# A nanobody against a CopC domain-containing protein

A phenylalanine on a surface loop is the landmark of this site on a CopC domain-containing protein from *Paraburkholderia*. The binder facing it is a 117-residue nanobody. Nothing here is measured: structures and outcomes alike are predictions.

Target sequence: MKPIDSSRLSPRASRAARVAAACATALAFSSIAFAHALPTSREPAPNATVSAPNQVTIHFSEPLEPAFSKITLTDANSGAAVAGTSEVDPQDKKTMHLAVQTLAPGRYTVHWNVVASDGHRTHGDYAFTVK

Starting nanobody: QLQLVESGGGLVQAGGSLRLSCTASGSTDAMGWFRQGPGKEREFVASITVSSGRTYYVDSVKGRFTISRDNAKNTLYLQMNSLKSEDTAVYYCAAREVVRSYFEDHWGKGTRVTVSS

Modelled complex:
Amino acid sequence: MKPIDSSRLSPRASRAARVAAACATALAFSSIAFAHALPTSREPAPNATVSAPNQVTIHFSEPLEPAFSKITLTDANSGAAVAGTSEVDPQDKKTMHLAVQTLAPGRYTVHWNVVASDGHRTHGDYAFTVK
Amino acid sequence: QLQLVESGGGLVQAGGSLRLSCTASGSTDAMGWFRQGPGKEREFVASITVSSGRTYYVDSVKGRFTISRDNAKNTLYLQMNSLKSEDTAVYYCAAREVVRSYFEDHWGKGTRVTVSS
């Protein structure tokens, strides 16, 4: 019994088969729902040491629902909540800001808990340091 | 566990109106409506924060839909006016509950809205 032999396919047919396989792989990736909102960038960046910012900004991979999505901040040493107001950017539904008052030098933990526009919730945290 | 019970769906002609209701069995800090049309993914429609009453809408429903809440009845409403065929969907009530420093989302079973042309 001969195995399926690539020599039964012309070199041109082999290219078509590879292109078709690549297209199928791309379509399979395209069919994966990216409804889950995940950070694509964070300002301040994770583990950065920065001058006291007046806001924390997170860009997400999906548009966010404004009432169910929230960013909060805590002092990493004491666990104390830092007062601030978070909102989805009115000009870009993939971006959230947390406006904060002047931060004392120290380490802070950002907590994000968001809902994508299709209702999927994701969450996470990271830290930065104010010098 | 928090329960959400929707009502008010039905069949309506394009240009018509419906009012959806959703009663929550307990405390919430945000409530909203999502919908899923035939062959589509679920999408956000409107939401309201409980403490401030601030409302949010997807652009496609602004000026046509109004979200509101009766605090005494723990009931969320969606007034839908000038309905279009693209508004045909199952409408889900959603609520956020903050329990034990974690957010829990709760979903109703949905109420079907069909807009005929």
């Amino acid at each position: 019994m001969k195995p399926i032999d690539s020599s039964r396919l012309s070199p041109r047919a082999s290219r078509a088969a590879r292109v078709a396989a690549a297209c199928a792989t791309a379509l399979a990736f395209s069919s994966i729902a990216f409804a889950h909102a995940l950070p694509t960038s964070r300002e301040p960046a994770p583990n950065a040491t920065v001058s006291a910012p007046n806001q924390v900004t997170i860009h997400f991979s999906e548009p966010l629902e404004p009432a169910f999505s929230k960013i909060t901040l805590t002092d990493a040493n004491s666990g104390a909540a830092v007062a601030g107001t978070s909102e989805v950017d009115p000009q870009d539904k993939k971006t959230m800001h947390l406006a904060v008052q002047t931060l004392a030098p120290g380490r802070y933990t950002v907590h994000w808990n968001v809902v994508a526009s299709d209702g999927h919730r994701t969450h996470g945290d990271y830290a930065f340091t104010v010098k | 566990q928090l329960q959400l019970v929707e009502s008010g769906g039905g069949l309506v002609q394009a240009g018509g109106s419906l009012r959806l209701s959703c009663t929550a069995s307990g405390s919430t800090d945000a409530m909203g409506w999502f919908r899923q049309g035939p062959g589509k993914e679920r999408e956000f429609v409107a939401s309201i924060t409980v403490s401030s009453g601030r409302t949010y809408y997807v652009d496609s429903v602004k000026g046509r839909f109004t979200i509101s809440r009766d605090n005494a009845k723990n009931t969320l409403y969606l007034q839908m006016n000038s309905l279009k065929s693209e508004d045909t969907a199952v409408y889900y009530c959603a609520a956020r509950e903050v329990v034990r420093s974690y957010f829990e989302d709760h979903w109703g079973k949905g109420t079907r809205v069909t807009v005929s042309s």

Numbering runs sequentially along each chain, following no antibody scheme. The target's phenylalanine, Phe68, rests against binder residues Ala30, Ser47, Ala94 and Arg96. Each candidate is built from, and compared with, the best design so far, called the incumbent.

## 1. Ala30→Ser/Ala95→His/Arg96→Asp

With Ala30→Ser/Ala95→His/Arg96→Asp, the modelled complex seems far more loosely bound. In the incumbent, Ala30 and Arg96 lie against target Phe68, Ala95 grazes it, and Arg96 hydrogen-bonds to the backbone of target Ala67. The candidate has no reliable pose. Aspartate cannot donate that hydrogen bond, although any of the three substitutions could be responsible.

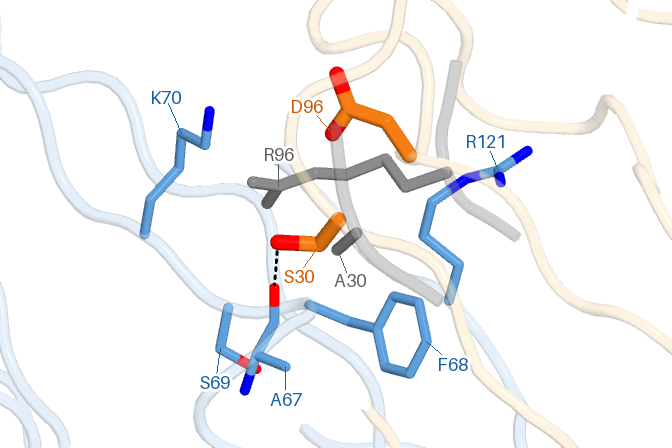
Arg96→Asp/Ala30→Ser, with old side chains gray, new ones orange, and target Ala67, Phe68, Ser69, Lys70 and Arg121 blue. Throughout, dashed lines are the polar contacts of just the one model drawn; the discussion ignores those that don't recur across predictions.

## 2. Gly32→Phe

Assessed for binding, the Gly32→Phe variant is predicted to hold the target far less strongly than the incumbent. Gly32 only brushes target Phe68, and with a ring added the binder cannot be placed confidently. Glycine, having no side chain, may leave room that the target needs.

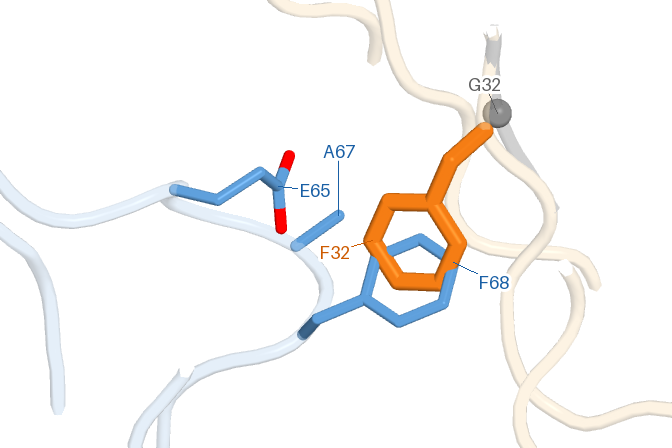
Gly32→Phe, overlaid on the incumbent's pose, with target Glu65, Ala67 and Phe68.

## 3. Ala30→Ile/Arg96→Phe/Asp105→Trp

This candidate tries Ala30→Ile/Arg96→Phe/Asp105→Trp; computed binding drops steeply. Position 30 grows beside target Phe68, and the new aromatic rings cannot reproduce Arg96's hydrogen bond to target Ala67 or Asp105's salt bridge with target Arg121. No dependable pose emerges, and the effects cannot be separated.

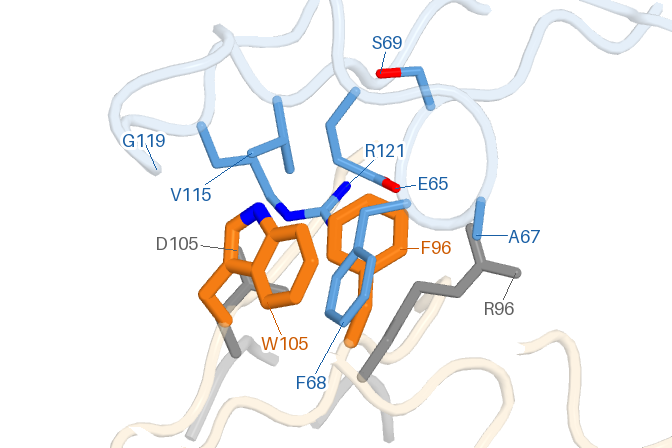
Arg96→Phe/Asp105→Trp, overlaid on the incumbent's pose, with target residues including Ala67, Phe68 and Arg121.

## 4. Gly32→Ile

Gly32→Ile is flagged for a large predicted loss of affinity. The light touch on target Phe68 gives way to an uncertain pose. A branched aliphatic side chain fails as the aromatic one does, which suggests a shortage of space.

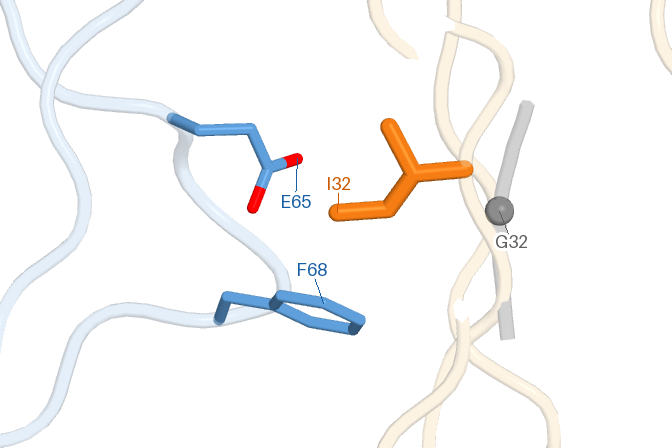
Gly32→Ile, with target Glu65 and Phe68.

## 5. Gly32→Leu/Ala95→Val/Arg96→Leu

The Gly32→Leu/Ala95→Val/Arg96→Leu change badly hurts predicted binding. All three positions border target Phe68, yet making them more hydrophobic yields no convincing complex. Crowding and the loss of arginine's hydrogen bond are both plausible causes.

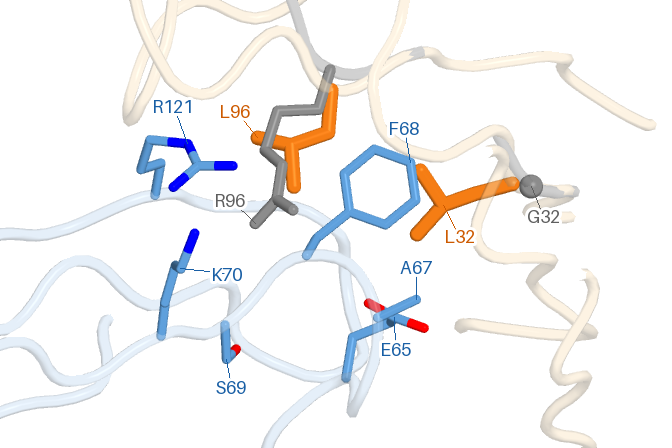
Arg96→Leu/Gly32→Leu, overlaid on the incumbent's pose, with target residues including Ala67, Phe68 and Ser69.

## 6. Gly32→Tyr/Ser47→Asn/Tyr102→Thr

For modelled binding, Gly32→Tyr/Ser47→Asn/Tyr102→Thr is very harmful. In the incumbent, Ser47 hydrogen-bonds to target Glu65 and touches Phe68, while binder Tyr102 has no steady partner. The candidate's pose is unresolved. Bulk at position 32 could suffice as an explanation, so little follows about the other two.

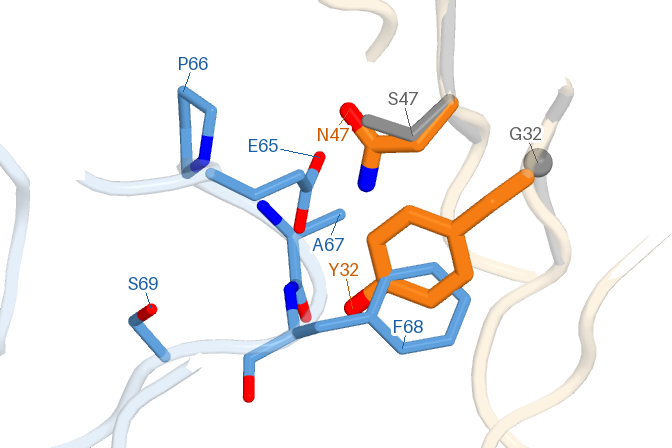
Gly32→Tyr/Ser47→Asn, overlaid on the incumbent's pose, with target Glu65 through Ser69.

## 7. Gly32→Pro

With Gly32→Pro, the predicted complex seems much more loosely bound, and no trustworthy pose remains. Proline is compact, but it still adds atoms near target Phe68. It also restricts the backbone and removes an amide hydrogen, so it may disturb the binder's fold.

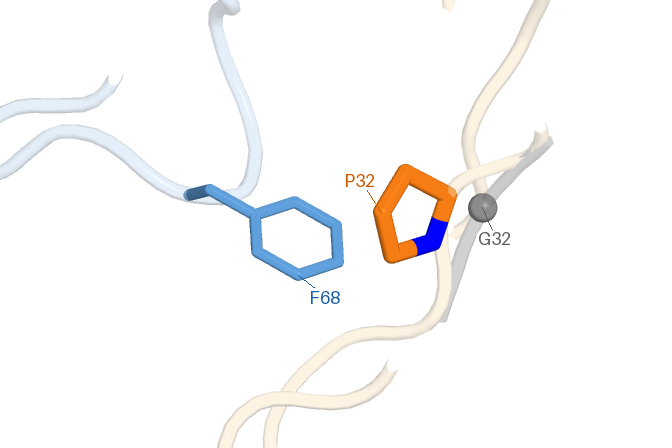
Gly32→Pro, overlaid on the incumbent's pose, with target Phe68.

## 8. Thr49→Ile

The Thr49→Ile variant is predicted to bind far more strongly than the incumbent, and replaces it. Both residues sit against target Ala67, but isoleucine has no hydroxyl and probably suits alanine's methyl group better.

Contacts also appear along a binder loop: Ser101 forms a backbone-to-backbone hydrogen bond with target Gly84, Tyr102 bonds to the backbone of target Ala81, and Phe103 meets target Thr85. One substitution may thus reseat other parts of an interface.

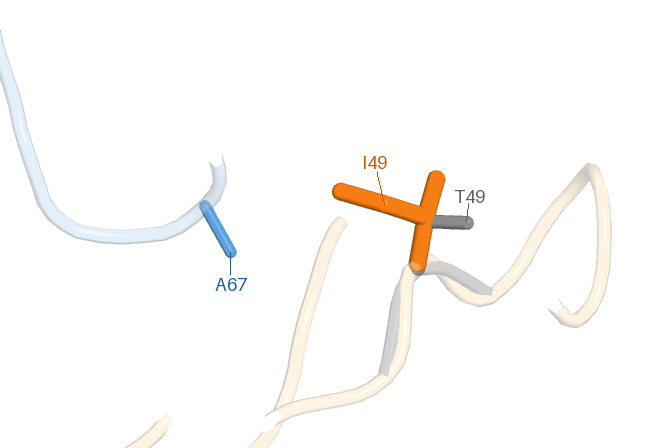
Thr49→Ile beside target Ala67, with the previous binder overlaid on the new pose.

## 9. Glu104→Gly

Next comes Glu104→Gly; binding drops sharply, per the model. Glu104 has no steady target contact, yet with glycine, which just reaches target Arg121, the pose shifts. Binder Phe34 trades target Arg121 for Gly119, and binder Phe44 loses both its contact with target Val115 and its backbone hydrogen bond to Gly119. Binder Ala30 gains contact with target Ala67 and Phe68, apparently too little to compensate. Glycine may make the binder's loop too flexible.

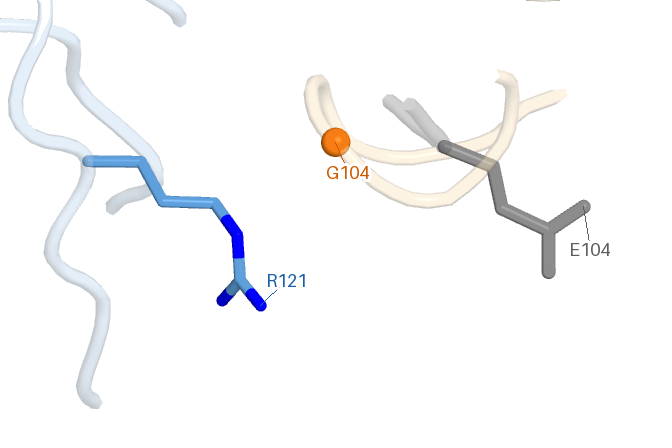
Glu104→Gly and target Arg121, with the incumbent overlaid on the new pose.

## 10. Gly32→Tyr/Ala95→Val/Asp105→Ser

The flag on Gly32→Tyr/Ala95→Val/Asp105→Ser is a large expected affinity loss. Two residues that skim target Phe68 grow, and serine cannot keep Asp105's salt bridge, which in this incumbent is with target Lys70. No reliable pose results, consistent with the other position 32 variants.

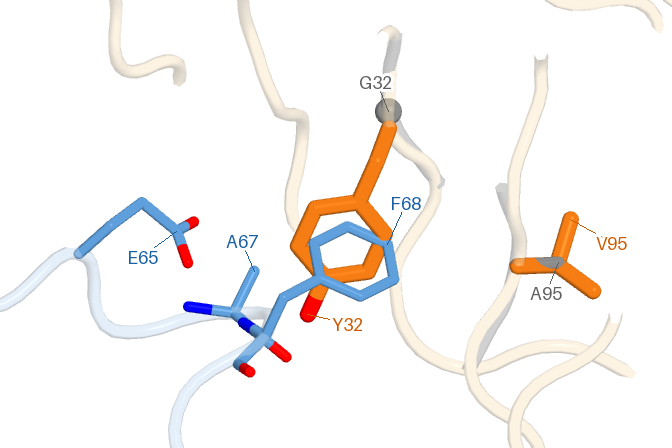
Gly32→Tyr/Ala95→Val, overlaid on the incumbent's pose, with target Glu65, Ala67 and Phe68.

## 11. Val98→Ile/Ser101→Gly/Phe103→Leu

The Val98→Ile/Ser101→Gly/Phe103→Leu change helps predicted binding and is carried forward. Ile98 reaches target Thr85, where the shorter valine has no steady contact. Gly101 keeps the backbone bond to target Gly84 but gives up Ala83, and Leu103 retains target Lys70 and Thr85.

Elsewhere, binder Arg96 moves its packing from target Ala67 to Phe68 and bonds to that residue's backbone. Against this, binder Tyr102 loses its bond to target Ala81, and binder Arg42 nears the like-charged target Arg121. No single substitution can be credited.

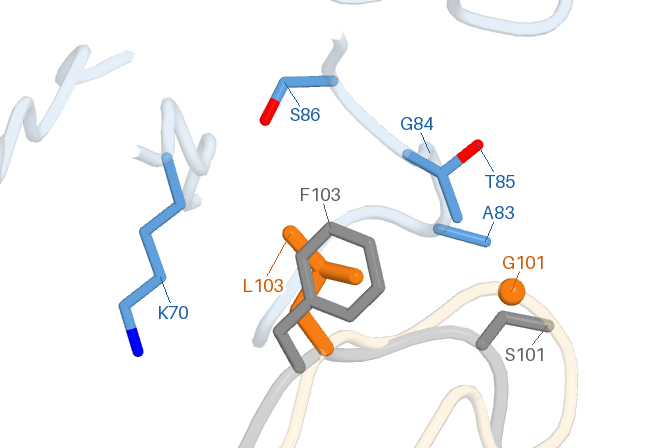
Phe103→Leu/Ser101→Gly, with target Lys70 and Ala83 through Ser86.

## 12. Leu103→Phe

For computed binding, Leu103→Phe is essentially inconsequential, so the incumbent stays. The ring keeps target Lys70 and Thr85 and adds Ser86. Either hydrophobic side chain seems adequate: an extra contact need not bring an advantage.

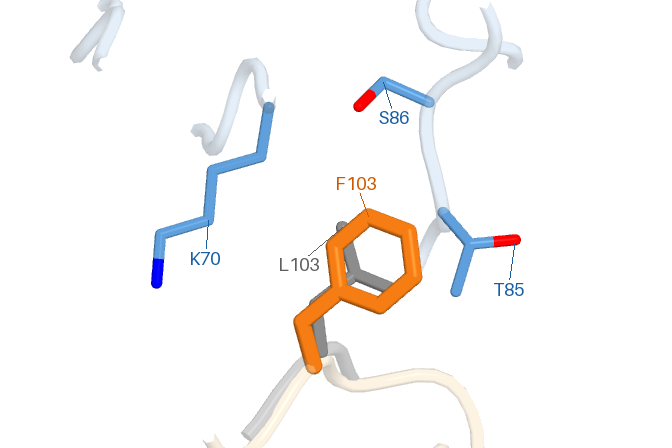
Leu103→Phe, with target Lys70, Thr85 and Ser86.

## 13. Ala30→Leu/Gly32→Thr/Arg96→Ala

With Ala30→Leu/Gly32→Thr/Arg96→Ala, the modelled complex seems far looser. The incumbent's Arg96 hydrogen-bonds to the backbone of target Ala67, Phe68 and Ser69, which alanine's side chain cannot do. Positions 30 and 32 also grow beside Phe68. The pose is uncertain, and so is each substitution's share of the loss.

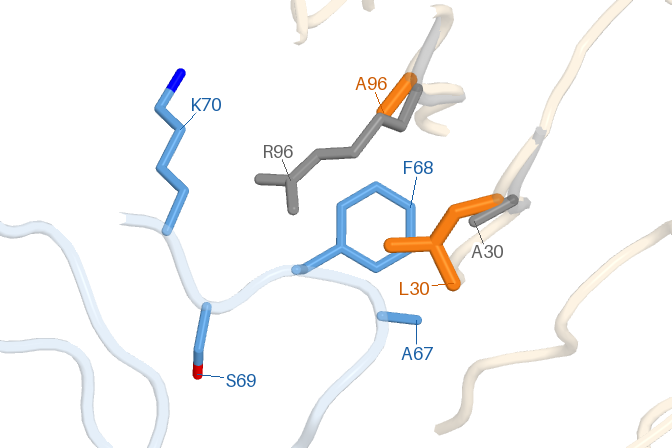
Arg96→Ala/Ala30→Leu, overlaid on the incumbent's pose, with target Ala67 through Lys70.

## 14. Asp29→Lys/Tyr102→Ile/Leu103→Phe

The Asp29→Lys/Tyr102→Ile/Leu103→Phe variant is expected to bind more strongly than the incumbent, and takes its place. Position 29 has no steady target contact before or after. Ile102 touches only target Ala81, whereas tyrosine also covers Val82 and Ala83. Phe103 adds target Ser86, and binder Ala30 settles against target Phe68.

Because Leu103→Phe alone is neutral, the gain probably involves the other substitutions or the combination. The contacts do not clearly explain it.

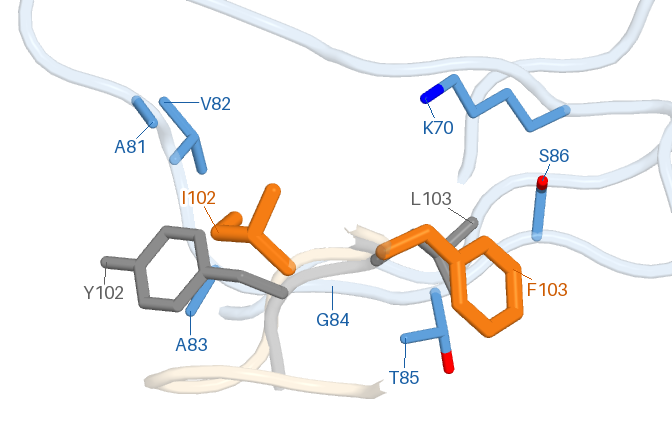
Tyr102→Ile/Leu103→Phe, with target Lys70 and Ala81 through Ser86.

## 15. Gly32→Arg/Tyr56→Trp/Arg96→Lys

This candidate tries Gly32→Arg/Tyr56→Trp/Arg96→Lys; predicted binding falls steeply, leaving no credible pose. Tryptophan enlarges the residue resting on target Pro66, and lysine keeps Arg96's charge without its branched array of hydrogen-bond donors. Neither can be judged separately, since arginine at position 32 may already crowd target Phe68.

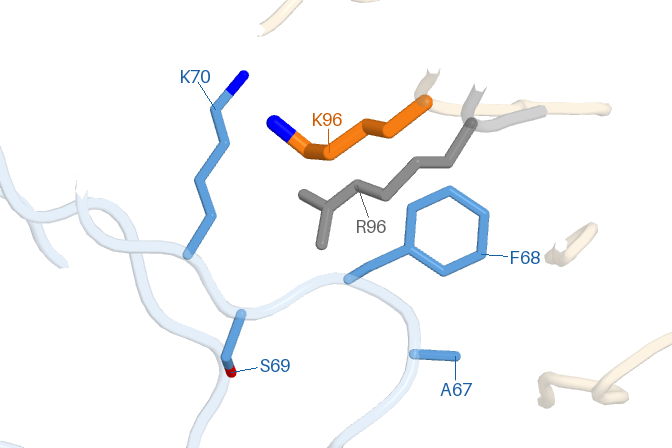
Arg96→Lys, overlaid on the incumbent's pose, with target Ala67 through Lys70.

## What the target wants from a binder

Candidate 14 is the best overall, with predicted binding far better than the start's. It carries Asp29→Lys/Thr49→Ile/Val98→Ile/Ser101→Gly/Tyr102→Ile, and position 103 is phenylalanine again.

Final nanobody: QLQLVESGGGLVQAGGSLRLSCTASGSTKAMGWFRQGPGKEREFVASIIVSSGRTYYVDSVKGRFTISRDNAKNTLYLQMNSLKSEDTAVYYCAAREIVRGIFEDHWGKGTRVTVSS

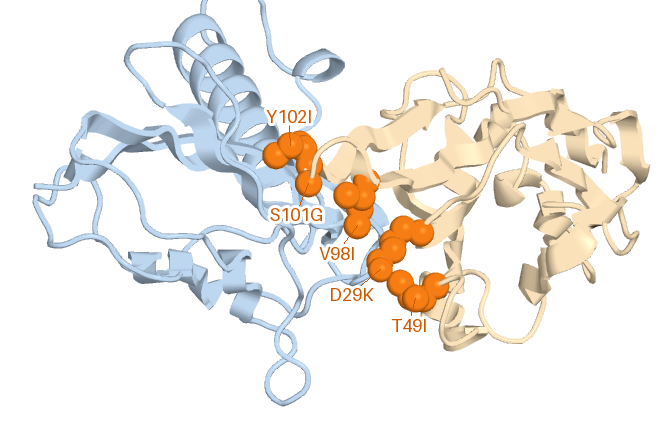
The final complex, with the target pale blue, the binder pale orange, and side chains that differ from the start as orange spheres.

The predictions favor an uncrowded pocket for target Phe68, lined by binder Ala30, Phe34, Ser47, Ala94 and Arg96, with glycine at 32. Arg96 bonds to the target loop's backbone, Ser47 to target Glu65, and Asp105 pairs with target Lys70, though none of these is tested alone.

Around the pocket, they favor hydrophobic side chains: isoleucine at 49 against target Ala67, the clearest single gain, and leucine or phenylalanine at 103 against target Lys70 and Thr85. Binder Ile98, Gly101 and Ile102, each supported only in combination, engage the target loop from Ala81 to Thr85. Binder Phe34, Phe44 and Trp107 cover target strand residues Val115, Gly119 and Arg121.

The predictions argue against replacing Gly32, against combinations that remove Arg96, and against glycine at 104, even though the glutamate there has no steady contact with the target.